The binder covers a patch of Excinuclease ABC subunit C from Candidatus Giovannonibacteria where an isoleucine-rich strand lies beside a helix, flanked by a charged loop and a stretch bearing tyrosine and histidine. The structures here are computed, as is every verdict on whether a swap strengthens, weakens or preserves binding; nothing is measured.

Target: MYFVYVLQSQKDGIIHIGSTGNVEKRLLAHNAGKVSYTKHKKPWQLIYREEVRDKHRAFSLERFYKTPQGQSILKKKIESKSQA

Starting antibody Fv: VH: QVQLQQSGDDLVKPGASVKLSCKASGYTFTSPTMDWIKQRPGQGLEWIGRINLKNGNTYYNEIFKGKATLTVDISSSTAYIQLSSLSSEDSAVYFCARPDSFVPGLLYWGQGTSVTVSS VL: DIQMTQSPASLSASVGETVTITCRTSGDIDGSLAWYQQKQGKSPQLLVYNADNLADGVPSRFSGSGSVTQYTLKISSLQPEDFGNYYCQHHYDNYPTFGGGTKVEIK

Structure prediction before any mutation:
């Protein structure tokens, strides 16, 4: 069981997209400053997660969400959940 | 789309202060930050500082500490810059700008406000 | 603070030529670099972010590259509308300073 997750920096609002088997543990690592890509922008808030069947599909979806087309789709998914 | 609406140009006297505004509108997915940039006539861009529009936290270029004060009215999504003890070196166009949450860098820019300090 | 050194300060080129502009940083910014175009009397416009990602609506003749401390903006097949000033800026942290700028003149 894997997830694609989206964090938003509470310092500047920039988005980080990642994939993991454990969203809660990964968020704690980001906020503890243990991830070099994200440590300068902590603290982070989880704003979206999506369950994916396996690691390879999660990685592929993460890469897609990092494209302009994927970002447009992801924005709509995030907005839909906040309205519901 | 996102719009940043800046206050009108000012003509001010040396030693005075001026407060410029930048109102953000038309957006649901932007960074909560607003940056301020100075550009003197014929010169390059100077980053002044950044303010978080949600909590008011500020980050300053060291050379603008004591000159610029960034504030925010959270309820209206309006950022302000106050420039104190004005001199001719403060005559410039001042821009507000902000990133999109998915596009780092300054994607959205205001039209700029021209401040002229008369000698 | 991360120091941004941009070169050249100015250049002249003919329509159809390819030009490059370089930005060097005092520390590793892990590709967190943006490029802007500013035309006379206008606000800057984002061209490139994350070193090599073209902003939406920017013509494909613009491209960015680089890593660590050295970054390049390339303009292929220069057009009359490309004349103006170009700036690099890092977005590595909450202190995103600019390079000194490059004036591109078309002859």
């Amino acid at each position: 069981m894997y997830f694609v997750y989206v964090l938003q920096s509470q310092k500047d609002g920039i988005i980080h997209i990642g994939s993991t088997g454990n969203v809660e543990k990964r968020l704690l690592a980001h906020n503890a400053g243990k991830v070099s890509y994200t440590k300068h922008k902590k603290p982070w808030q989880l704003i979206y997660r999506e369950e994916v069947r396996d690691k390879h599909r999660a990685f592929s979806l993460e890469r897609f969400y990092k494209t302009p087309q994927g970002q447009s789709i992801l924005k709509k998914k995030i907005e839909s959940k906040s309205q519901a | 789309q996102v719009q940043l609406q800046q206050s009108g140009d000012d003509l001010v006297k040396p030693g005075a202060s001026v407060k410029l505004s930048c109102k953000a509108s038309g957006y649901t997915f932007t960074s909560p930050t607003m940056d301020w940039i100075k550009q003197r006539p014929g010169q390059g861009l100077e980053w002044i500082g950044r303010i978080n529009l949600k909590n008011g936290n500020t980050y300053y270029n060291e050379i603008f500490k004591g000159k610029a004060t960034l504030t925010v009215d959270i309820s209206s999504s309006t950022a302000y810059i106050q420039l104190s003890s004005l001199s001719s070196e403060d005559s410039a166009v001042y821009f507000c700008a902000r990133p999109d949450s998915f596009v780092p860098g300054l994607l959205y820019w205001g039209q700029g406000t021209s401040v002229t300090v008369s000698s | 603070d991360i120091q941004m050194t941009q070169s050249p300060a100015s250049l002249s080129a003919s329509v159809g030529e390819t030009v490059t502009i370089t930005c060097r940083t005092s520390g590793d910014i892990d590709g967190s670099l943006a490029w802007y175009q500013q035309k006379q009397g206008k606000s800057p416009q984002l061209l490139v972010y994350n070193a090599d990602n073209l902003a939406d609506g920017v013509p494909s003749r613009f491209s960015g590259s680089g890593s660590v401390t050295q970054y390049t903006l390339k303009i292929s097949s220069l057009q009359p509308e490309d004349f103006g000033n170009y700036y690099c800026q890092h977005h590595y942290d909450n202190y995103p300073t600019f390079g000194g700028g490059t004036k591109v003149e078309i002859k």

Numbering is sequential along each chain. Binder residues are marked heavy or light, and unmarked ones belong to the target. Each mutant is built on and compared with the template, meaning the best design so far.

The first mutant takes heavy proline 99 to arginine and heavy aspartate 100 to arginine, and is predicted to impair binding severely. In the template, the proline rests on Ile14 and the aspartate forms a salt bridge with Lys75. The mutant cannot be placed reliably, plausibly because two new positive charges sit where Lys75 had an acidic partner.

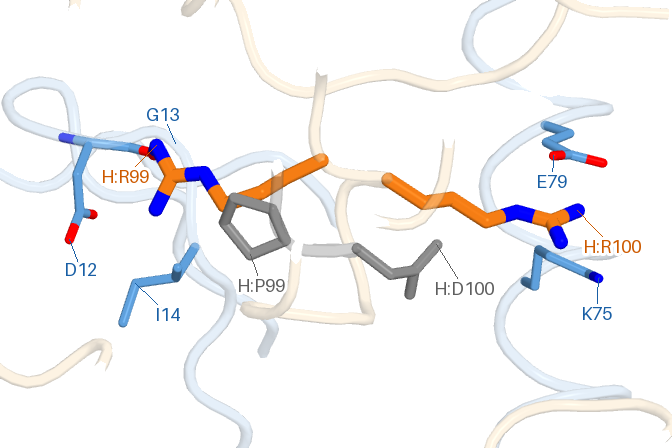
Arginines at heavy 99 and 100 near Ile14 and Lys75, with old side chains gray, new ones orange and target residues blue. Each close-up shows one of several predicted models, with close polar atoms joined by dashes; the text follows the consensus of the predictions, so the two can differ.

Heavy proline 99 to alanine with heavy aspartate 100 to glutamate is expected to help, and becomes the template. Glutamate keeps the Lys75 bridge. Alanine only grazes Ile14, but heavy Pro104 now settles against that residue, while heavy Arg50 loses its bridge to Asp12. A longer acid or a freer backbone may seat the loop better, though the two effects cannot be separated.

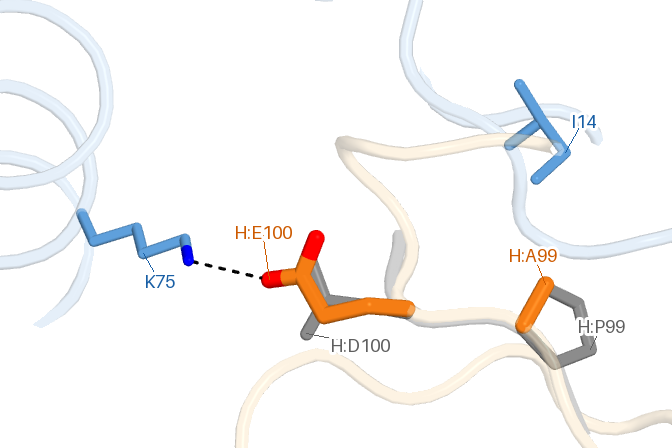
Heavy Ala99 and heavy Glu100 with Ile14 and Lys75.

Changing heavy threonine 33 to isoleucine leaves predicted binding about the same, so threonine stays. Both lie against Asp12, suggesting that the hydroxyl adds little.

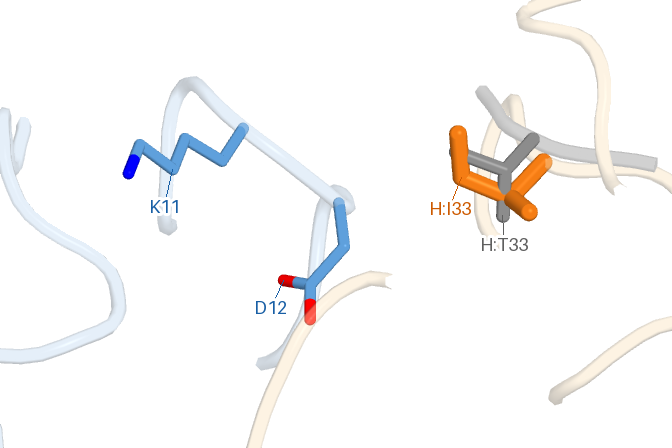
Heavy Ile33 beside Lys11 and Asp12.

Heavy phenylalanine 102 to lysine is expected to hurt badly. The ring nestles among Ile15, Ile17, Gln71, Leu74 and Lys75, and without it no dependable complex emerges. This largely greasy pocket probably cannot repay the cost of burying a charge.

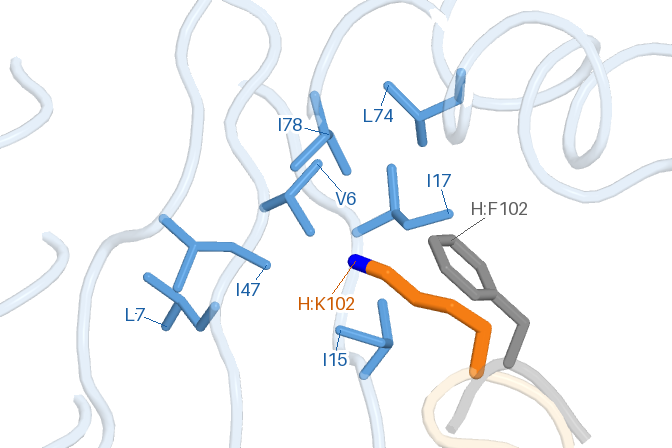
Heavy Lys102, overlaid on the template's pose, near Ile15, Ile17 and Leu74.

Pairing heavy serine 101 to arginine with heavy proline 104 to isoleucine is predicted to impair binding greatly. The serine hydrogen-bonds to the Gly13 backbone and pairs main chain to main chain with Ile15, while the proline covers Ile14. The mutant's placement is uncertain. Arginine may be too large so close to the strand, but either swap could contribute.

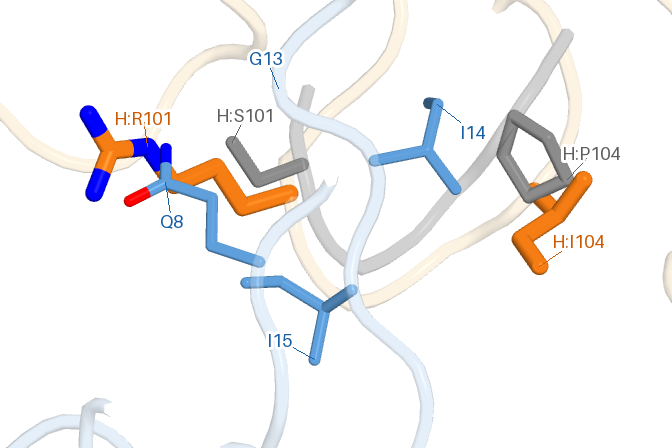
Heavy Arg101 and heavy Ile104 with Gly13, Ile14 and Ile15.

With heavy glutamate 100 to aspartate and heavy serine 101 to leucine, expected binding falls sharply. No trustworthy model shows what becomes of the Lys75 bridge or the strand bonds. Aspartate makes that bridge in the starting design, so the bulky leucine is the likelier cause.

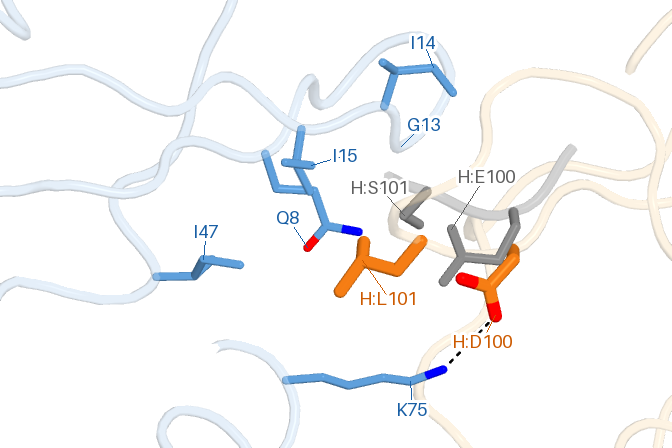
Heavy Asp100 and heavy Leu101 with Gly13, Ile15 and Lys75.

Heavy phenylalanine 29 to serine plus heavy proline 32 to serine is predicted to make little difference, and is not kept. The ring's contacts with Lys75, Ile78 and Glu79 shrink to a brush with Lys75, and heavy Ser31 and heavy Ser101 lose their bonds to Asp12 and Gly13. In exchange, heavy Ser32 bonds to the Asp12 backbone, light Asp30 bonds to the Tyr37 backbone, and light Asp93 meets His40. Gains and losses seem to cancel.

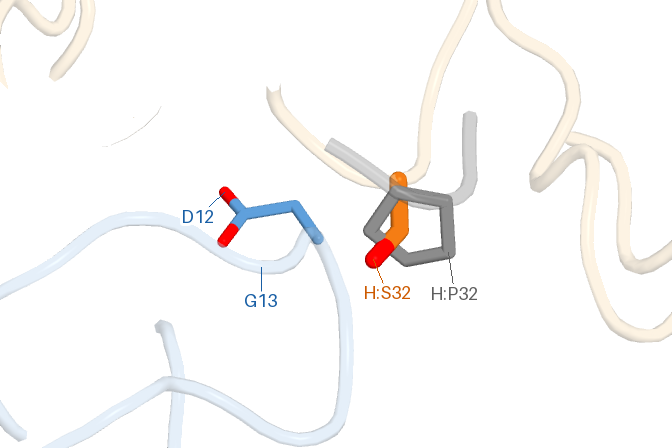
Heavy Ser32 beside Asp12 and Gly13.

Together, heavy threonine 33 to methionine and heavy asparagine 52 to aspartate are predicted to improve binding, and both carry forward. Methionine still leans on Asp12, while aspartate gives up the asparagine's faint contact with Gln10 and Lys11. Light Asp30 gains a bond to the Tyr37 backbone, and heavy Pro32 leaves Gly13. These contacts do not clearly explain the gain, though longer-range attraction to Lys11 might contribute.

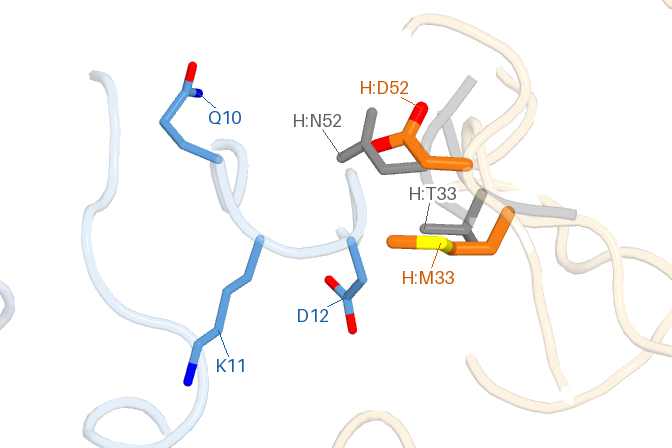
Heavy Met33 and heavy Asp52 near Gln10, Lys11 and Asp12.

Taking heavy glutamate 100 to arginine and light aspartate 30 to glutamate is expected to hurt a great deal. The original acids engage Lys75 and Tyr37 respectively, whereas the mutant finds no convincing fit. Repulsion between arginine and Lys75 is a natural suspect, although the light swap may also matter.

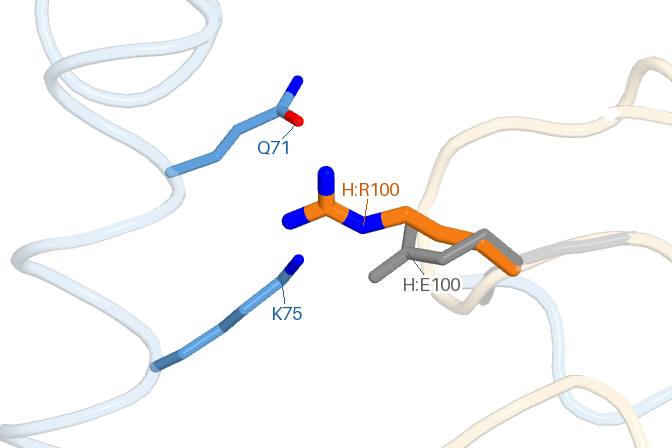
Heavy Arg100, overlaid on the template's pose, with Gln71 and Lys75.

Heavy valine 103 to methionine with light aspartate 30 to glutamate is predicted to impair binding drastically. The valine only skims Gln71, the aspartate lies on Tyr37 and bonds to its backbone, and the new contacts cannot be assigned. Either longer side chain might crowd the interface. The light swap recurs in two poor mutants but is never tested alone.

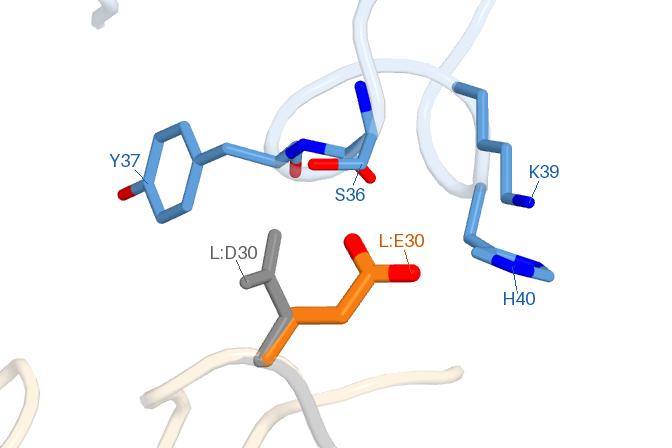
Light Glu30, overlaid on the template's pose, near Ser36, Tyr37 and His40.

The combination of heavy proline 104 to serine and light serine 32 to arginine is expected to hurt. Heavy Ser104 still touches Ile14. The arginine reaches Lys41 and the Tyr37 backbone from a position with no lasting contact before, but light Asp30 loses its own bond to Tyr37. A looser heavy loop, or a positive charge beside Lys41, could outweigh the added contacts.

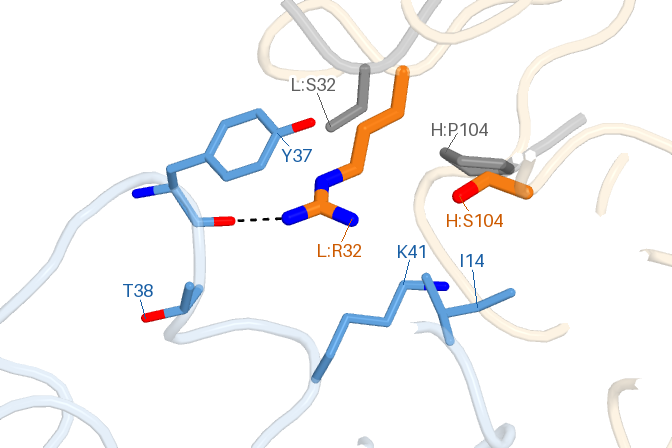
Heavy Ser104 and light Arg32 with Ile14, Tyr37 and Lys41.

Light tyrosine 92 to histidine is predicted to be roughly neutral, and the template stands. Either ring lies against His40. Histidine adds a hydrogen bond there, perhaps only offsetting its smaller surface.

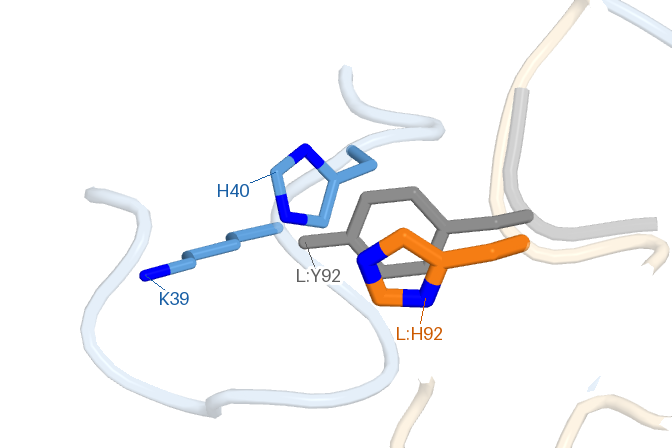
Light His92 beside Lys39 and His40.

Swapping light asparagine 94 to leucine is expected to help, giving a new template. Asparagine hardly reaches Lys11 and Asp12, whereas leucine fits against both. Charged residues have hydrocarbon stems, and covering these probably suits a nonpolar side chain.

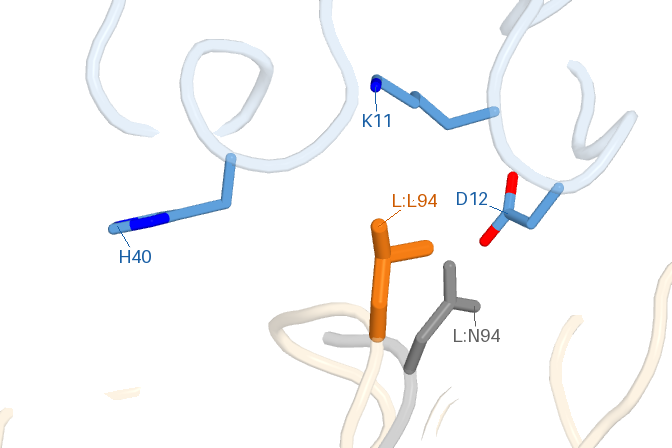
Light Leu94 with Lys11, Asp12 and His40.

Predicted binding improves with light asparagine 53 to isoleucine and light aspartate 93 to serine, and both are kept. Their own contacts hardly change, the first still brushing Lys66 and the second resting on His40. Nearby, light Asn50 gains a hydrogen bond to Tyr37, and light Tyr92 bonds to Ser36 instead of His40. The benefit may therefore come indirectly, from how the light chain sits.

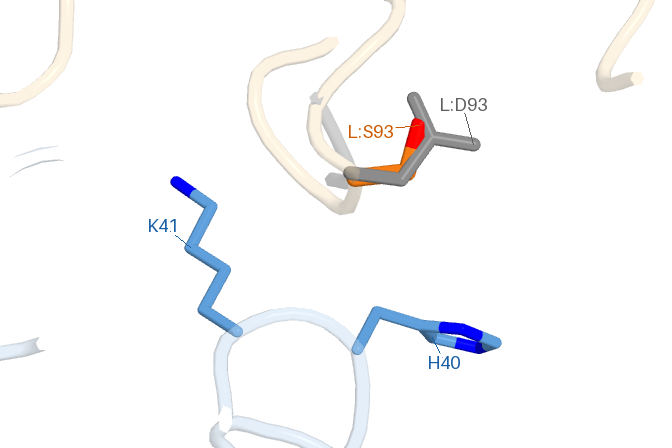
Light Ser93 next to His40 and Lys41.

Heavy serine 101 to valine with light leucine 94 to isoleucine is expected to hurt severely. Valine keeps the main-chain bond to Ile15 and presses against it, but the Gly13 bond is gone. Isoleucine holds Lys11 without Asp12, and two light-chain bonds to Tyr37 vanish, despite some new contacts elsewhere. Both replacements branch close to the backbone, which may shift the whole fit.

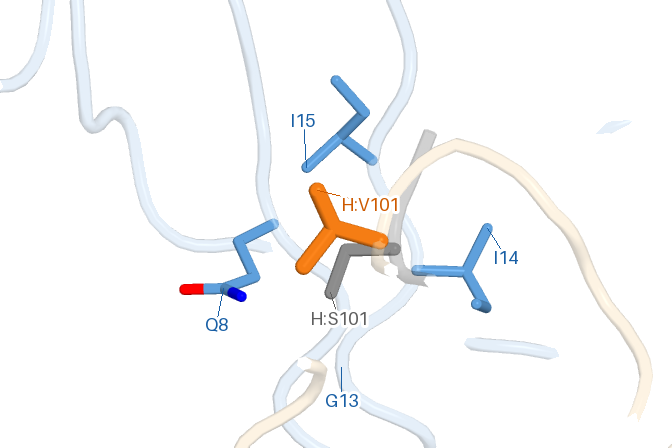
Heavy Val101 with Gly13, Ile14 and Ile15.

A mutant carrying heavy serine 101 to threonine and light tyrosine 92 to histidine is predicted to impair binding. Threonine preserves the Ile15 pairing but touches Gly13 without bonding, and histidine trades the Ser36 bond for one to His40. Since histidine is neutral on an earlier template, threonine's extra methyl is the stronger suspect, though the Ser36 bond could now count too.

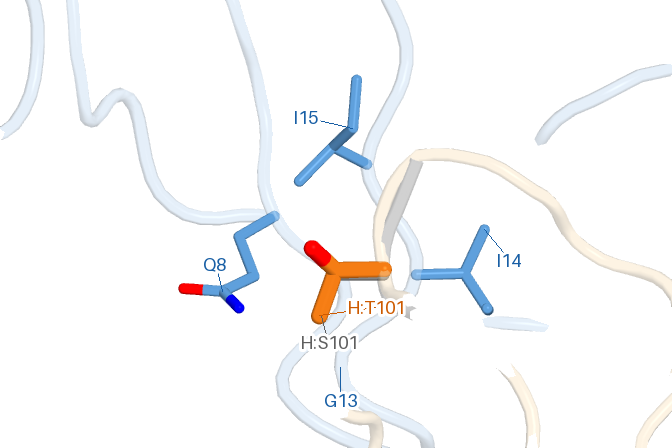
Heavy Thr101 near Gln8, Gly13 and Ile15.

Changing heavy serine 101 to leucine and heavy phenylalanine 102 to methionine is expected to hurt greatly. The serine's strand bonds and the ring's pocket contacts give way to a complex too uncertain to interpret. Leucine probably crowds the strand, and flexible methionine may fill the pocket less well.

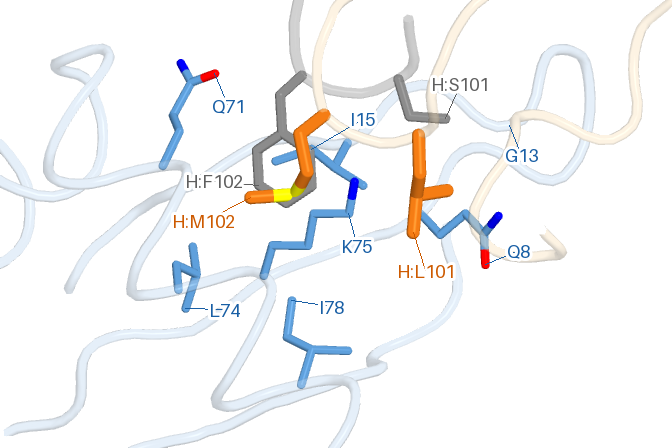
Heavy Leu101 and heavy Met102 with Gly13, Ile15, Leu74 and Lys75.

The best design overall carries heavy Met33, Asp52, Ala99 and Glu100 with light Ile53, Ser93 and Leu94. It is predicted to bind far better than the start, with a confidently modelled interface.

Final design: VH: QVQLQQSGDDLVKPGASVKLSCKASGYTFTSPMMDWIKQRPGQGLEWIGRIDLKNGNTYYNEIFKGKATLTVDISSSTAYIQLSSLSSEDSAVYFCARAESFVPGLLYWGQGTSVTVSS VL: DIQMTQSPASLSASVGETVTITCRTSGDIDGSLAWYQQKQGKSPQLLVYNADILADGVPSRFSGSGSVTQYTLKISSLQPEDFGNYYCQHHYSLYPTFGGGTKVEIK

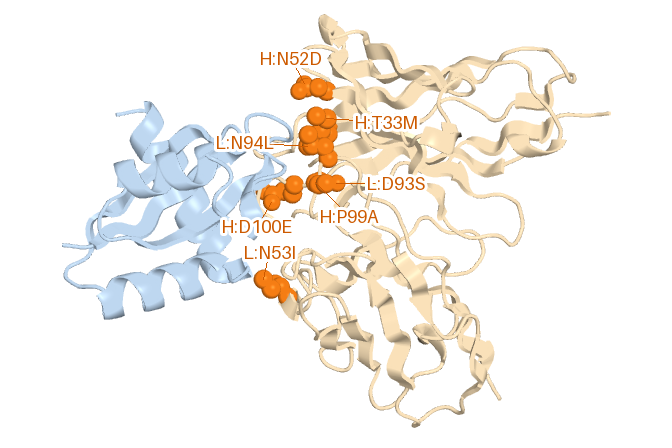
The final complex, with the target pale blue, the binder pale orange and changed side chains as orange spheres.

Against this target, the predictions favor a heavy CDR3 with an acid at 100 for Lys75, a small serine at 101 to bond along Gly13 and Ile15, and phenylalanine at 102 in the pocket between strand and helix. Around that core, they favor leucine at light 94 over Lys11 and Asp12, and polar light-chain residues at 30, 50 and 92 that bond to Ser36 and Tyr37. Heavy 29, 32 and 33 appear more forgiving.

They argue against positive charge at heavy 100 or 102 and anything larger than serine at heavy 101, and suggest caution about lengthening light Asp30. Of those warnings, only the one about lysine at heavy 102 rests on a swap made alone.